# Redesigning a nanobody against a Bacteroides transmembrane protein, swap by swap

The target is a transmembrane protein from Bacteroides; the sequence shown may be only one domain of it.

Target sequence: MEVVNFIFCGIFITMYTAGWFFPKFRQYIKKNIWLDNLPGVLELIFLLNFSEYLFVEQWNWEYGEILSWVISILISLATYYWWDRLDRRTIKKHSKEI

Starting nanobody, numbered straight along the chain: QVQLVESGGGVVQAGGSLRLSCAASGSIDDILIYAWYRQAPGNVRRLVAAIFRYTPVTNYEDSVRGRFTISRDNAENTVSLQMNSLKPEDTAIYYCNVYLEDYGGPGESDSWGQGTQVTVSS

The two are predicted to dock like this:
């Protein structure tokens, strides 16, 4: 596992965590299409490299590469869904009667 | 301060449609959520619909879900409310509102327009 993959992991975790706690930061990221996509791309790259390392190189599973892609995509989709649902949570919190 | 101007209200028959519009000006950079509220006589203001400035995520009052559609135009800093299948119960003064980021001085988190009357006759 290359050091750069752990750097990618640190970046996307930091961005998603900050977006979880700070709606202004999350909306700022979503304003810029490059920033909105950055943590998801880094997550997918990390997951592909890590799952391939684990399934193919360490465990030597038959069809390990296919499994690597499937698991990585599923996790990335789940993270994307979670990221989208944070906005729904925020809008309900701030949509109170005056 | 954000200045809000509502327009598009009026009198319409039951089952009809109206489109409300609200233009935002001033210190608009901090706007997080656009919202429409309504106030019937003798009642408190209640949420009708809300939408994020930069994503299409919305929230609707149950009584208007499927009949009303909130939208915004970020190039013109406007929010609109398309009201279809109007009922006499929808008669109220409709207010445009913006929610600013949690950071800000007192009174800047609740910017309101002057309101526009919507009257639905049977």
């Amino acid at each position: 596992m290359e050091v750069v993959n752990f750097i990618f992991c640190g970046i996307f975790i930091t961005m998603y965590t900050a977006g979880w706690f700070f709606p202004k930061f999350r909306q700022y990221i979503k304003k810029n299409i490059w920033l909105d996509n950055l943590p998801g791309v880094l997550e997918l790259i990390f997951l592909l490299n890590f799952s391939e390392y684990l399934f193919v190189e360490q465990w030597n599973w038959e069809y390990g590469e296919i499994l690597s892609w499937v698991i990585s995509i599923l996790i990335s989709l789940a993270t994307y869904y979670w990221w989208d649902r944070l906005d729904r949570r925020t809008i309900k919190k701030h949509s109170k009667e005056i | 301060q954000v200045q809000l101007v509502e327009s598009g209200g009026g009198v319409v028959q039951a089952g009809g449609s109206l489109r409300l519009s609200c233009a935002a000006s001033g210190s608009i950079d901090d706007i997080l959520i656009y919202a429409w509220y309504r106030q019937a006589p003798g009642n408190v203001r209640r949420l009708v619909a809300a939408i994020f400035r930069y994503t299409p995520v919305t929230n609707y009052e149950d009584s208007v879900r499927g009949r009303f559609t909130i939208s915004r135009d970020n190039a013109e800093n406007t929010v609109s409310l398309q009201m279809n299948s109007l009922k006499p119960e929808d008669t109220a003064i409709y207010y445009c509102n913006v929610y600013l980021e949690d950071y800000g001085g007192p009174g800047e988190s609740d910017s309101w327009g002057q309101g526009t009357q919507v009257t639905v006759s049977s």

Every structure here is computed, and each reported effect rests on an interface score from a structure prediction model, not on a measurement.

## Round 1: D30W/F52W/Y54G

Our calculations indicate that D30W/F52W/Y54G, made on the starting nanobody, disfavors complex formation with the target. Residue 30 sits in CDR1, the first of the binder's three variable loops; 52 and 54 sit in CDR2, the second. The model places neither the old nor the new binder with confidence, so there are no contacts to compare. The swap adds two bulky tryptophans and strips 54 of its side chain, but which change hurts is unclear. The starting nanobody remains the running best.

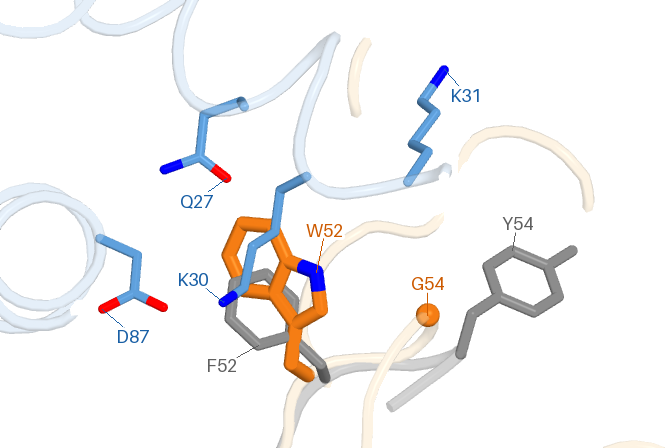
Close-up of F52W and Y54G with the target's Q27, K30, K31 and D87, the old binder laid onto the new pose; old side chains are gray, new ones orange and target residues blue. Throughout, dashed lines are the polar contacts of just the one model drawn; the text follows the consensus of the predictions, so the two can differ.

## Round 2: F52L/E101K/D102G

Given F52L/E101K/D102G, predicted binding to the target stays about level. F52 is in CDR2, while E101 and D102 are in CDR3, the third variable loop. The swap trades an aromatic ring for a smaller greasy side chain, reverses the charge at 101 and removes the charge at 102. Again neither version has a pose worth trusting, so the contacts can't say whether these changes are harmless or cancel out. Nothing is carried forward.

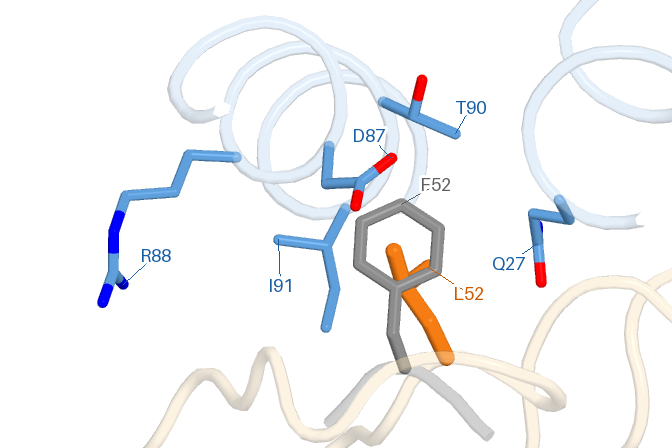
Close-up of F52L with the target's Q27, D87, R88, T90 and I91.

## Round 3: E101Q/Y103F/G104I

Predicted binding is what we examine for the E101Q/Y103F/G104I variant, and the result is a large gain over the running best. All three residues are in CDR3. The starting binder offers no reliable contacts, but the new one does: Q101 rests on the target's P23, F103 covers K24, F25 and Y28, and I104 sits against F22 and F25. A likely reason is that the greasy side chains of F103 and I104 suit the target's aromatic F22 and F25. All three edits carry forward together, so none can claim the gain alone.

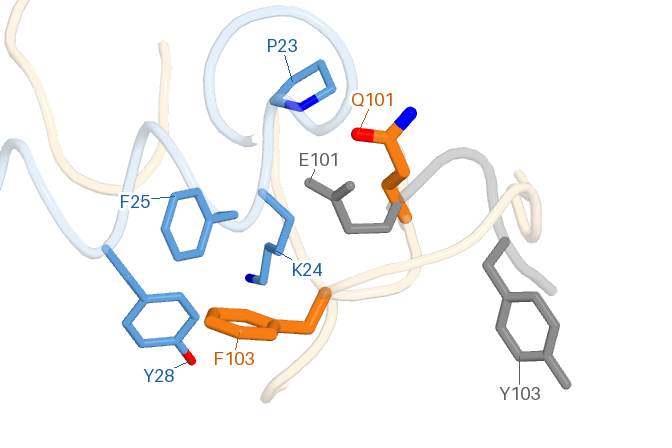
Close-up of E101Q and Y103F with the target's P23, K24, F25 and Y28, the old binder laid onto the new pose.

## Round 4: D29E/R53V/T55A

Per the model, D29E/R53V/T55A probably impairs recognition of the target. In CDR1, residue 29 keeps its backbone hydrogen bond to the target's K24 whether it is aspartate or glutamate. In CDR2, R53V removes a positive charge that sat close to the positively charged K24, which ought to help. T55, however, hydrogen-bonds to the target's Q27 and packs against Q27 and K30, and A55 keeps only faint contact with Q27 and D87. Losing threonine's polar group probably contributes to the loss. The running best stays as it was.

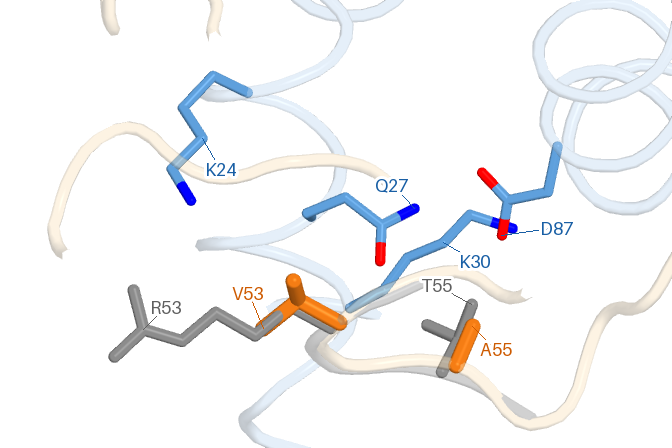
Close-up of R53V and T55A with the target's K24, Q27, K30 and D87.

## Round 5: L32F/Y54D/Y99R

Introduced into the binder, L32F/Y54D/Y99R gives a predicted affinity that is improved. In CDR1, F32 keeps leucine's contacts with the target's P23, K24 and Q27 and adds T90. In CDR2, D54 gives up Y54's contact with Q27 but stays against K31. In CDR3, R99 keeps Y99's packing on H94 and adds a hydrogen bond to it. Elsewhere, V57 lets go of R88, and Q101 shifts from P23 to K24. Part of the gain may come from placing a negative charge at 54, beside a lysine. The three edits join the running best as a set.

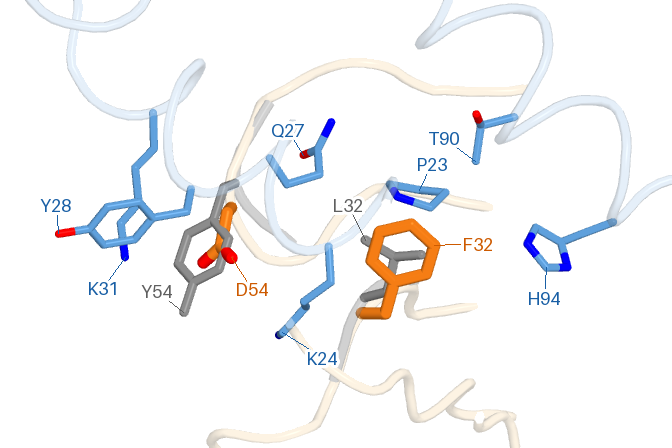
Close-up of L32F and Y54D with the target's P23, K24, Q27, Y28, K31, T90 and H94.

## Round 6: V57S/D102S/F103Q

In our computational screen, V57S/D102S/F103Q is predicted to weaken binding by a wide margin. Before the swap, V57 in CDR2 packs on the target's D87, D102 in CDR3 grazes K24, and F103 covers K24, F25 and Y28 while pairing backbone to backbone with F25. Afterwards the model finds no dependable placement for the binder. Glutamine is polar and has no ring, so it is probably a poor stand-in for phenylalanine beside F25 and Y28, though the other two edits may share the blame. The running best is unchanged.

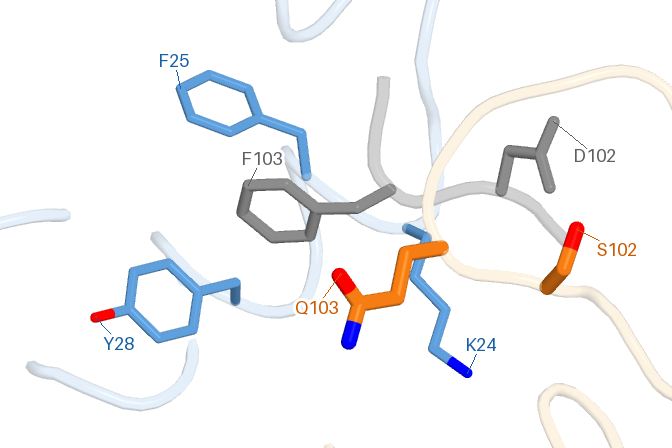
Close-up of D102S and F103Q with the target's K24, F25 and Y28.

## Round 7: F32Y/F52L/I104F

Our calculations indicate that F32Y/F52L/I104F strongly disfavors complex formation with the target. In CDR1, Y32 still packs on the target's P23 and K24 and its backbone now hydrogen-bonds to Q27, but it loses T90. In CDR2, L52 holds Q27, D87 and I91 and also loses T90. In CDR3, F104 touches F22 and F25 just as I104 does. D54 even gains a salt bridge with K24, while T55 loses its hydrogen bond to Q27. These modest shifts don't account for so large a drop. None of the edits is kept.

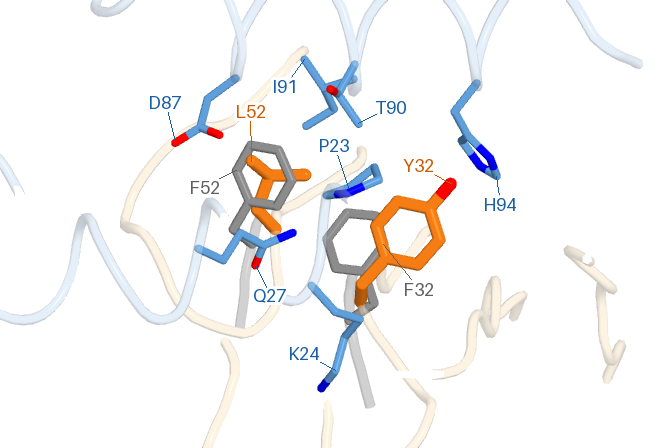
Close-up of F32Y and F52L with the target's P23, K24, Q27, D87, T90, I91 and H94.

## Round 8: D30P/F52V/D54N

Given D30P/F52V/D54N, predicted binding to the target drops sharply. In the running best, D30 in CDR1 only brushes the target's K24, whereas in CDR2 F52 spreads over Q27, D87, T90 and I91, and D54 lies against K31. With the swap, the modelled complex loses its reliable pose. D54N removes the negative charge beside K31, which is one plausible cause, but the proline and the smaller valine arrive at the same time. The running best holds.

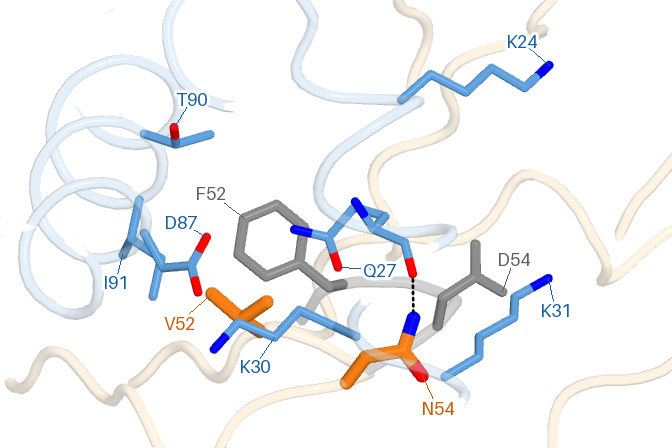
Close-up of F52V and D54N with the target's K24, Q27, K30, K31, D87, T90 and I91.

## Round 9: D29Y/I33S/R99Q

Predicted binding is what we examine for the D29Y/I33S/R99Q variant, and the result is a large loss relative to the running best. D29 and I33 are in CDR1, R99 in CDR3. Before the swap, D29's backbone hydrogen-bonds to the target's K24, I33 packs on H94, and R99 both packs on H94 and hydrogen-bonds to it. Afterwards no trustworthy contacts remain. Two of the three edits change residues that touch H94, and serine offers much less greasy surface than isoleucine, which may be part of the problem. The running best stands.

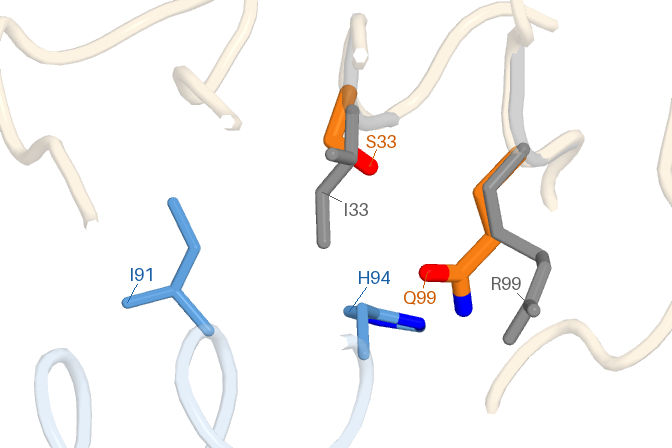
Close-up of I33S and R99Q with the target's I91 and H94, the variant laid onto the earlier design's pose.

## Round 10: D29Y/I33L/I51L

Per the model, D29Y/I33L/I51L probably impairs recognition of the target, and badly. Yet the edited positions look intact. In CDR1, Y29 keeps the backbone hydrogen bond to the target's K24, and L33 packs on H94 and adds I91. In CDR2, L51 grazes I91 just as I51 does. Nearby, R99 loses its hydrogen bond to H94 while E108 gains one, and F32 loses Q27. The contacts don't explain the size of the loss. The running best is kept.

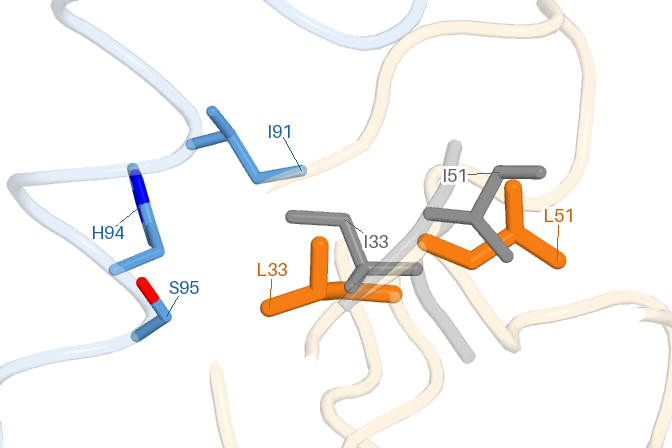
Close-up of I33L and I51L with the target's I91, H94 and S95.

## Round 11: F52I/T55N/I104L

Introduced into the binder, F52I/T55N/I104L gives a predicted affinity that is severely compromised. In CDR2, I52 keeps the target's Q27, D87 and I91 but loses T90, and N55 gives up T55's contacts with Q27 and K30 for a hydrogen bond to D87. In CDR3, L104 holds F22 and F25 as before. Asparagine is polar like threonine, so polarity alone doesn't seem to be enough at 55, where the bond to Q27 is what disappears. The edits are dropped.

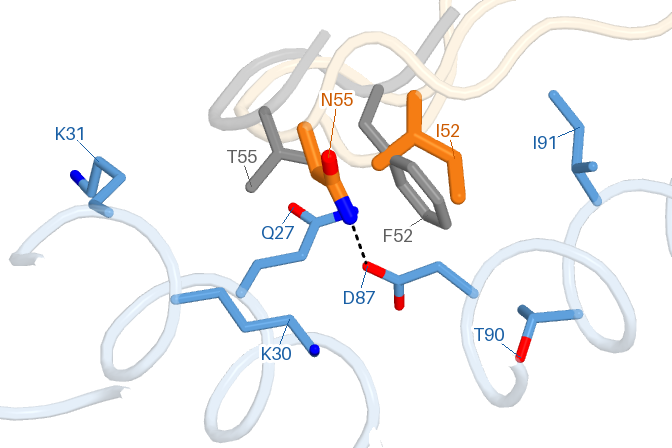
Close-up of F52I and T55N with the target's Q27, K30, K31, D87, T90 and I91.

## Round 12: D30S/I33H/A50L

In our computational screen, D30S/I33H/A50L is predicted to weaken binding greatly. In CDR1, S30 grazes the target's K24 as D30 does, and H33 packs on H94 and adds a hydrogen bond. In CDR2, A50 packs on I91, but L50 has no lasting contact with the target. D54 gains a salt bridge with K24, while Q101 loses K24. Leucine may simply be too large for the space alanine fills at 50, though the edits can't be separated. The running best remains in place.

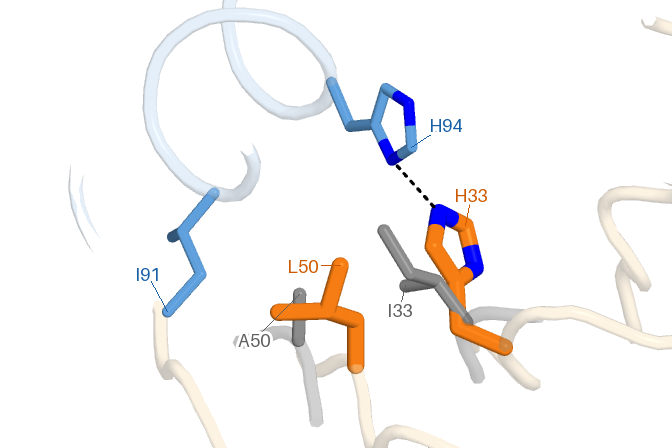
Close-up of I33H and A50L with the target's I91 and H94.

## Round 13: I51L/D54P/T58Q

Our calculations indicate that I51L/D54P/T58Q strongly disfavors complex formation with the target. All three positions are in CDR2. Before the swap, I51 barely reaches the target's I91, T58 skims R88 and I91, and D54 packs on K31. Afterwards the binder has no credible pose. D54 makes the most substantial contact of the three, and proline, like the asparagine of round 8, removes its negative charge beside K31, a likely contributor. The running best is still the one from round 5.

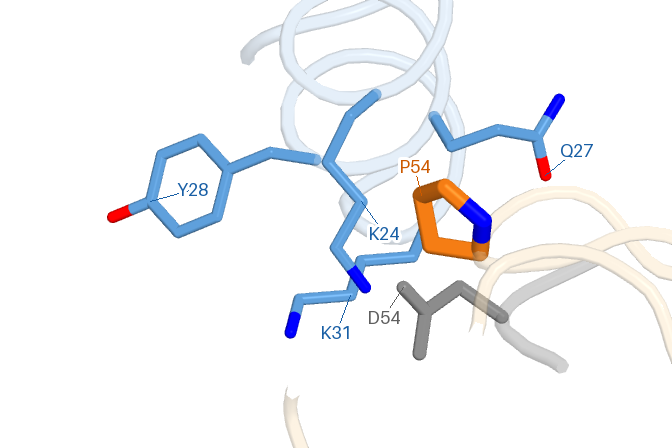
Close-up of D54P with the target's K24, Q27, Y28 and K31, the variant laid onto the earlier design's pose.

## Round 14: D29S/R99S/E108Q

Given D29S/R99S/E108Q, predicted binding to the target rises. In CDR1, S29 keeps D29's backbone hydrogen bond to the target's K24. In CDR3, S99 gives up R99's hydrogen bond and packing on H94, leaving only a light touch, and residue 108 has no steady contact before or after. The one clear addition is elsewhere: D54 now forms a salt bridge with K24. That pairing of opposite charges may help, but it also appears in rounds 7 and 12, so it can't be sufficient. All three edits carry forward.

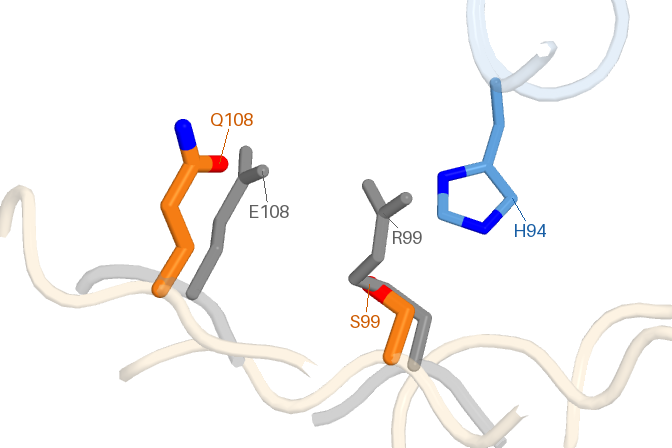
Close-up of R99S and E108Q with the target's H94.

## Round 15: I31L/I33V/N59S

Predicted binding is what we examine for the I31L/I33V/N59S variant, and the result is a loss relative to the running best. In CDR1, L31 keeps its backbone hydrogen bond to the target's K24, and V33 still packs on H94. In CDR2, N59 packs on I91 and K92, while the smaller S59 reaches only I91. S29 also loses its backbone hydrogen bond to K24, and T55 loses contact with K31. Several small losses together may explain the result. The running best stays put.

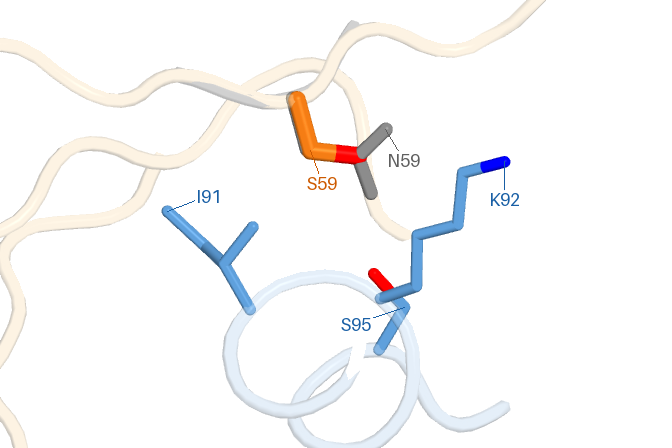
Close-up of N59S with the target's I91, K92 and S95.

## Round 16: D30Q/I33Y/N97P

Per the model, D30Q/I33Y/N97P probably impairs recognition of the target, by a large margin. D30 in CDR1 and N97 in CDR3 make only slight contact, with the target's K24 and H94 respectively, while I33 in CDR1 packs firmly on H94. After the swap the predicted placement is no longer reliable. Tyrosine is much bulkier than isoleucine and may not fit at 33, but the new proline could matter as much. Nothing changes in the running best.

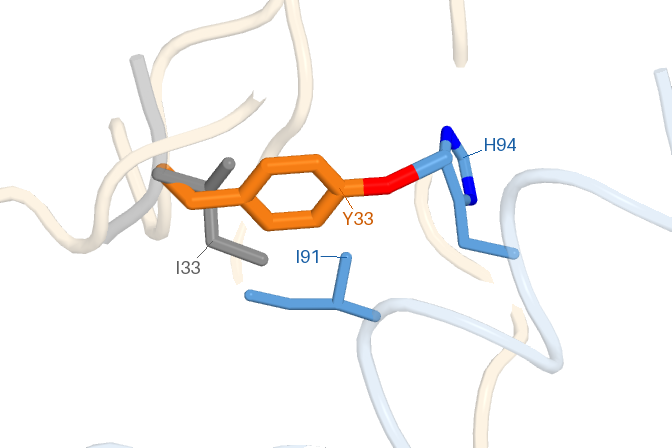
Close-up of I33Y with the target's I91 and H94.

## Round 17: D30P/I51D/F103L

Introduced into the binder, D30P/I51D/F103L gives a predicted affinity that is heavily compromised. D30 in CDR1 and I51 in CDR2 touch the target's K24 and I91 only lightly, while F103 in CDR3 covers K24, F25 and Y28 and pairs backbone to backbone with F25. All of this loses its confident placement. Leucine is greasy but has no ring, so, alongside round 6, the result hints that the aromatic ring matters at 103. The proline and the new charge at 51 remain suspects too.

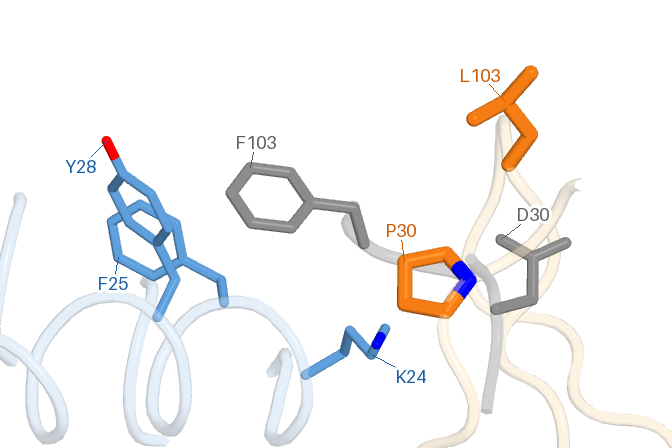
Close-up of D30P and F103L with the target's K24, F25 and Y28, the variant laid onto the earlier design's pose.

## The overall best

The best design is the one from round 14. It differs from the start by D29S, L32F, Y54D, Y99S, E101Q, Y103F, G104I and E108Q. It is predicted to be far better than the start, though the model is only moderately confident in its interface.

Final sequence: QVQLVESGGGVVQAGGSLRLSCAASGSISDIFIYAWYRQAPGNVRRLVAAIFRDTPVTNYEDSVRGRFTISRDNAENTVSLQMNSLKPEDTAIYYCNVSLQDFIGPGQSDSWGQGTQVTVSS

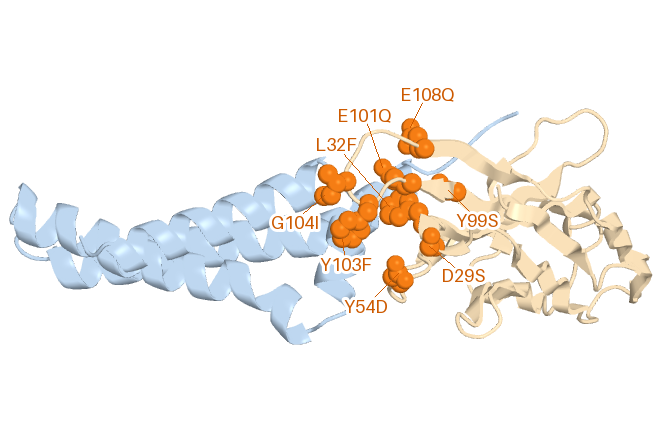
The whole final complex, with the target pale blue, the binder pale orange and the side chains that differ from the start shown as orange spheres.

## What this target wants from a binder

The predictions favor a greasy CDR3 tip against the target's F22, K24, F25 and Y28. Position 103 appears to want phenylalanine: glutamine and leucine both coincide with large losses. Isoleucine is the best choice seen at 104, although phenylalanine and leucine keep the same contacts in variants that fail.

On the target's helices, phenylalanine is favored at 32 and 52, where it reaches Q27 and T90. Smaller side chains at 52 accompany large losses once a confident pose exists. An aspartate at 54 suits the lysines K24 and K31, and both attempts to replace it fare far worse. Threonine at 55, bonded to Q27, is also worth keeping. At 33, isoleucine outlasts serine, leucine, histidine, valine and tyrosine, and alanine at 50 is better left small. Position 29 tolerates serine, probably because its contact with K24 comes from the backbone.

The framework, the scaffold around the loops, grips the target's tail. Y37 and L47 pack on K96 and S95, R45 and W112 hold I98, R46 pairs with E97, and D110 in CDR3 pairs with K96. None of these is varied here, so their importance is inferred from contacts alone.

What the predictions advise against is proline at 30 or 54, loss of the ring at 103, and loss of the negative charge at 54. Because every round changes three residues at once, these are leanings, best tested one swap at a time. A good contact list isn't enough either: rounds 7, 10 and 11 keep most of their contacts and still fall far behind.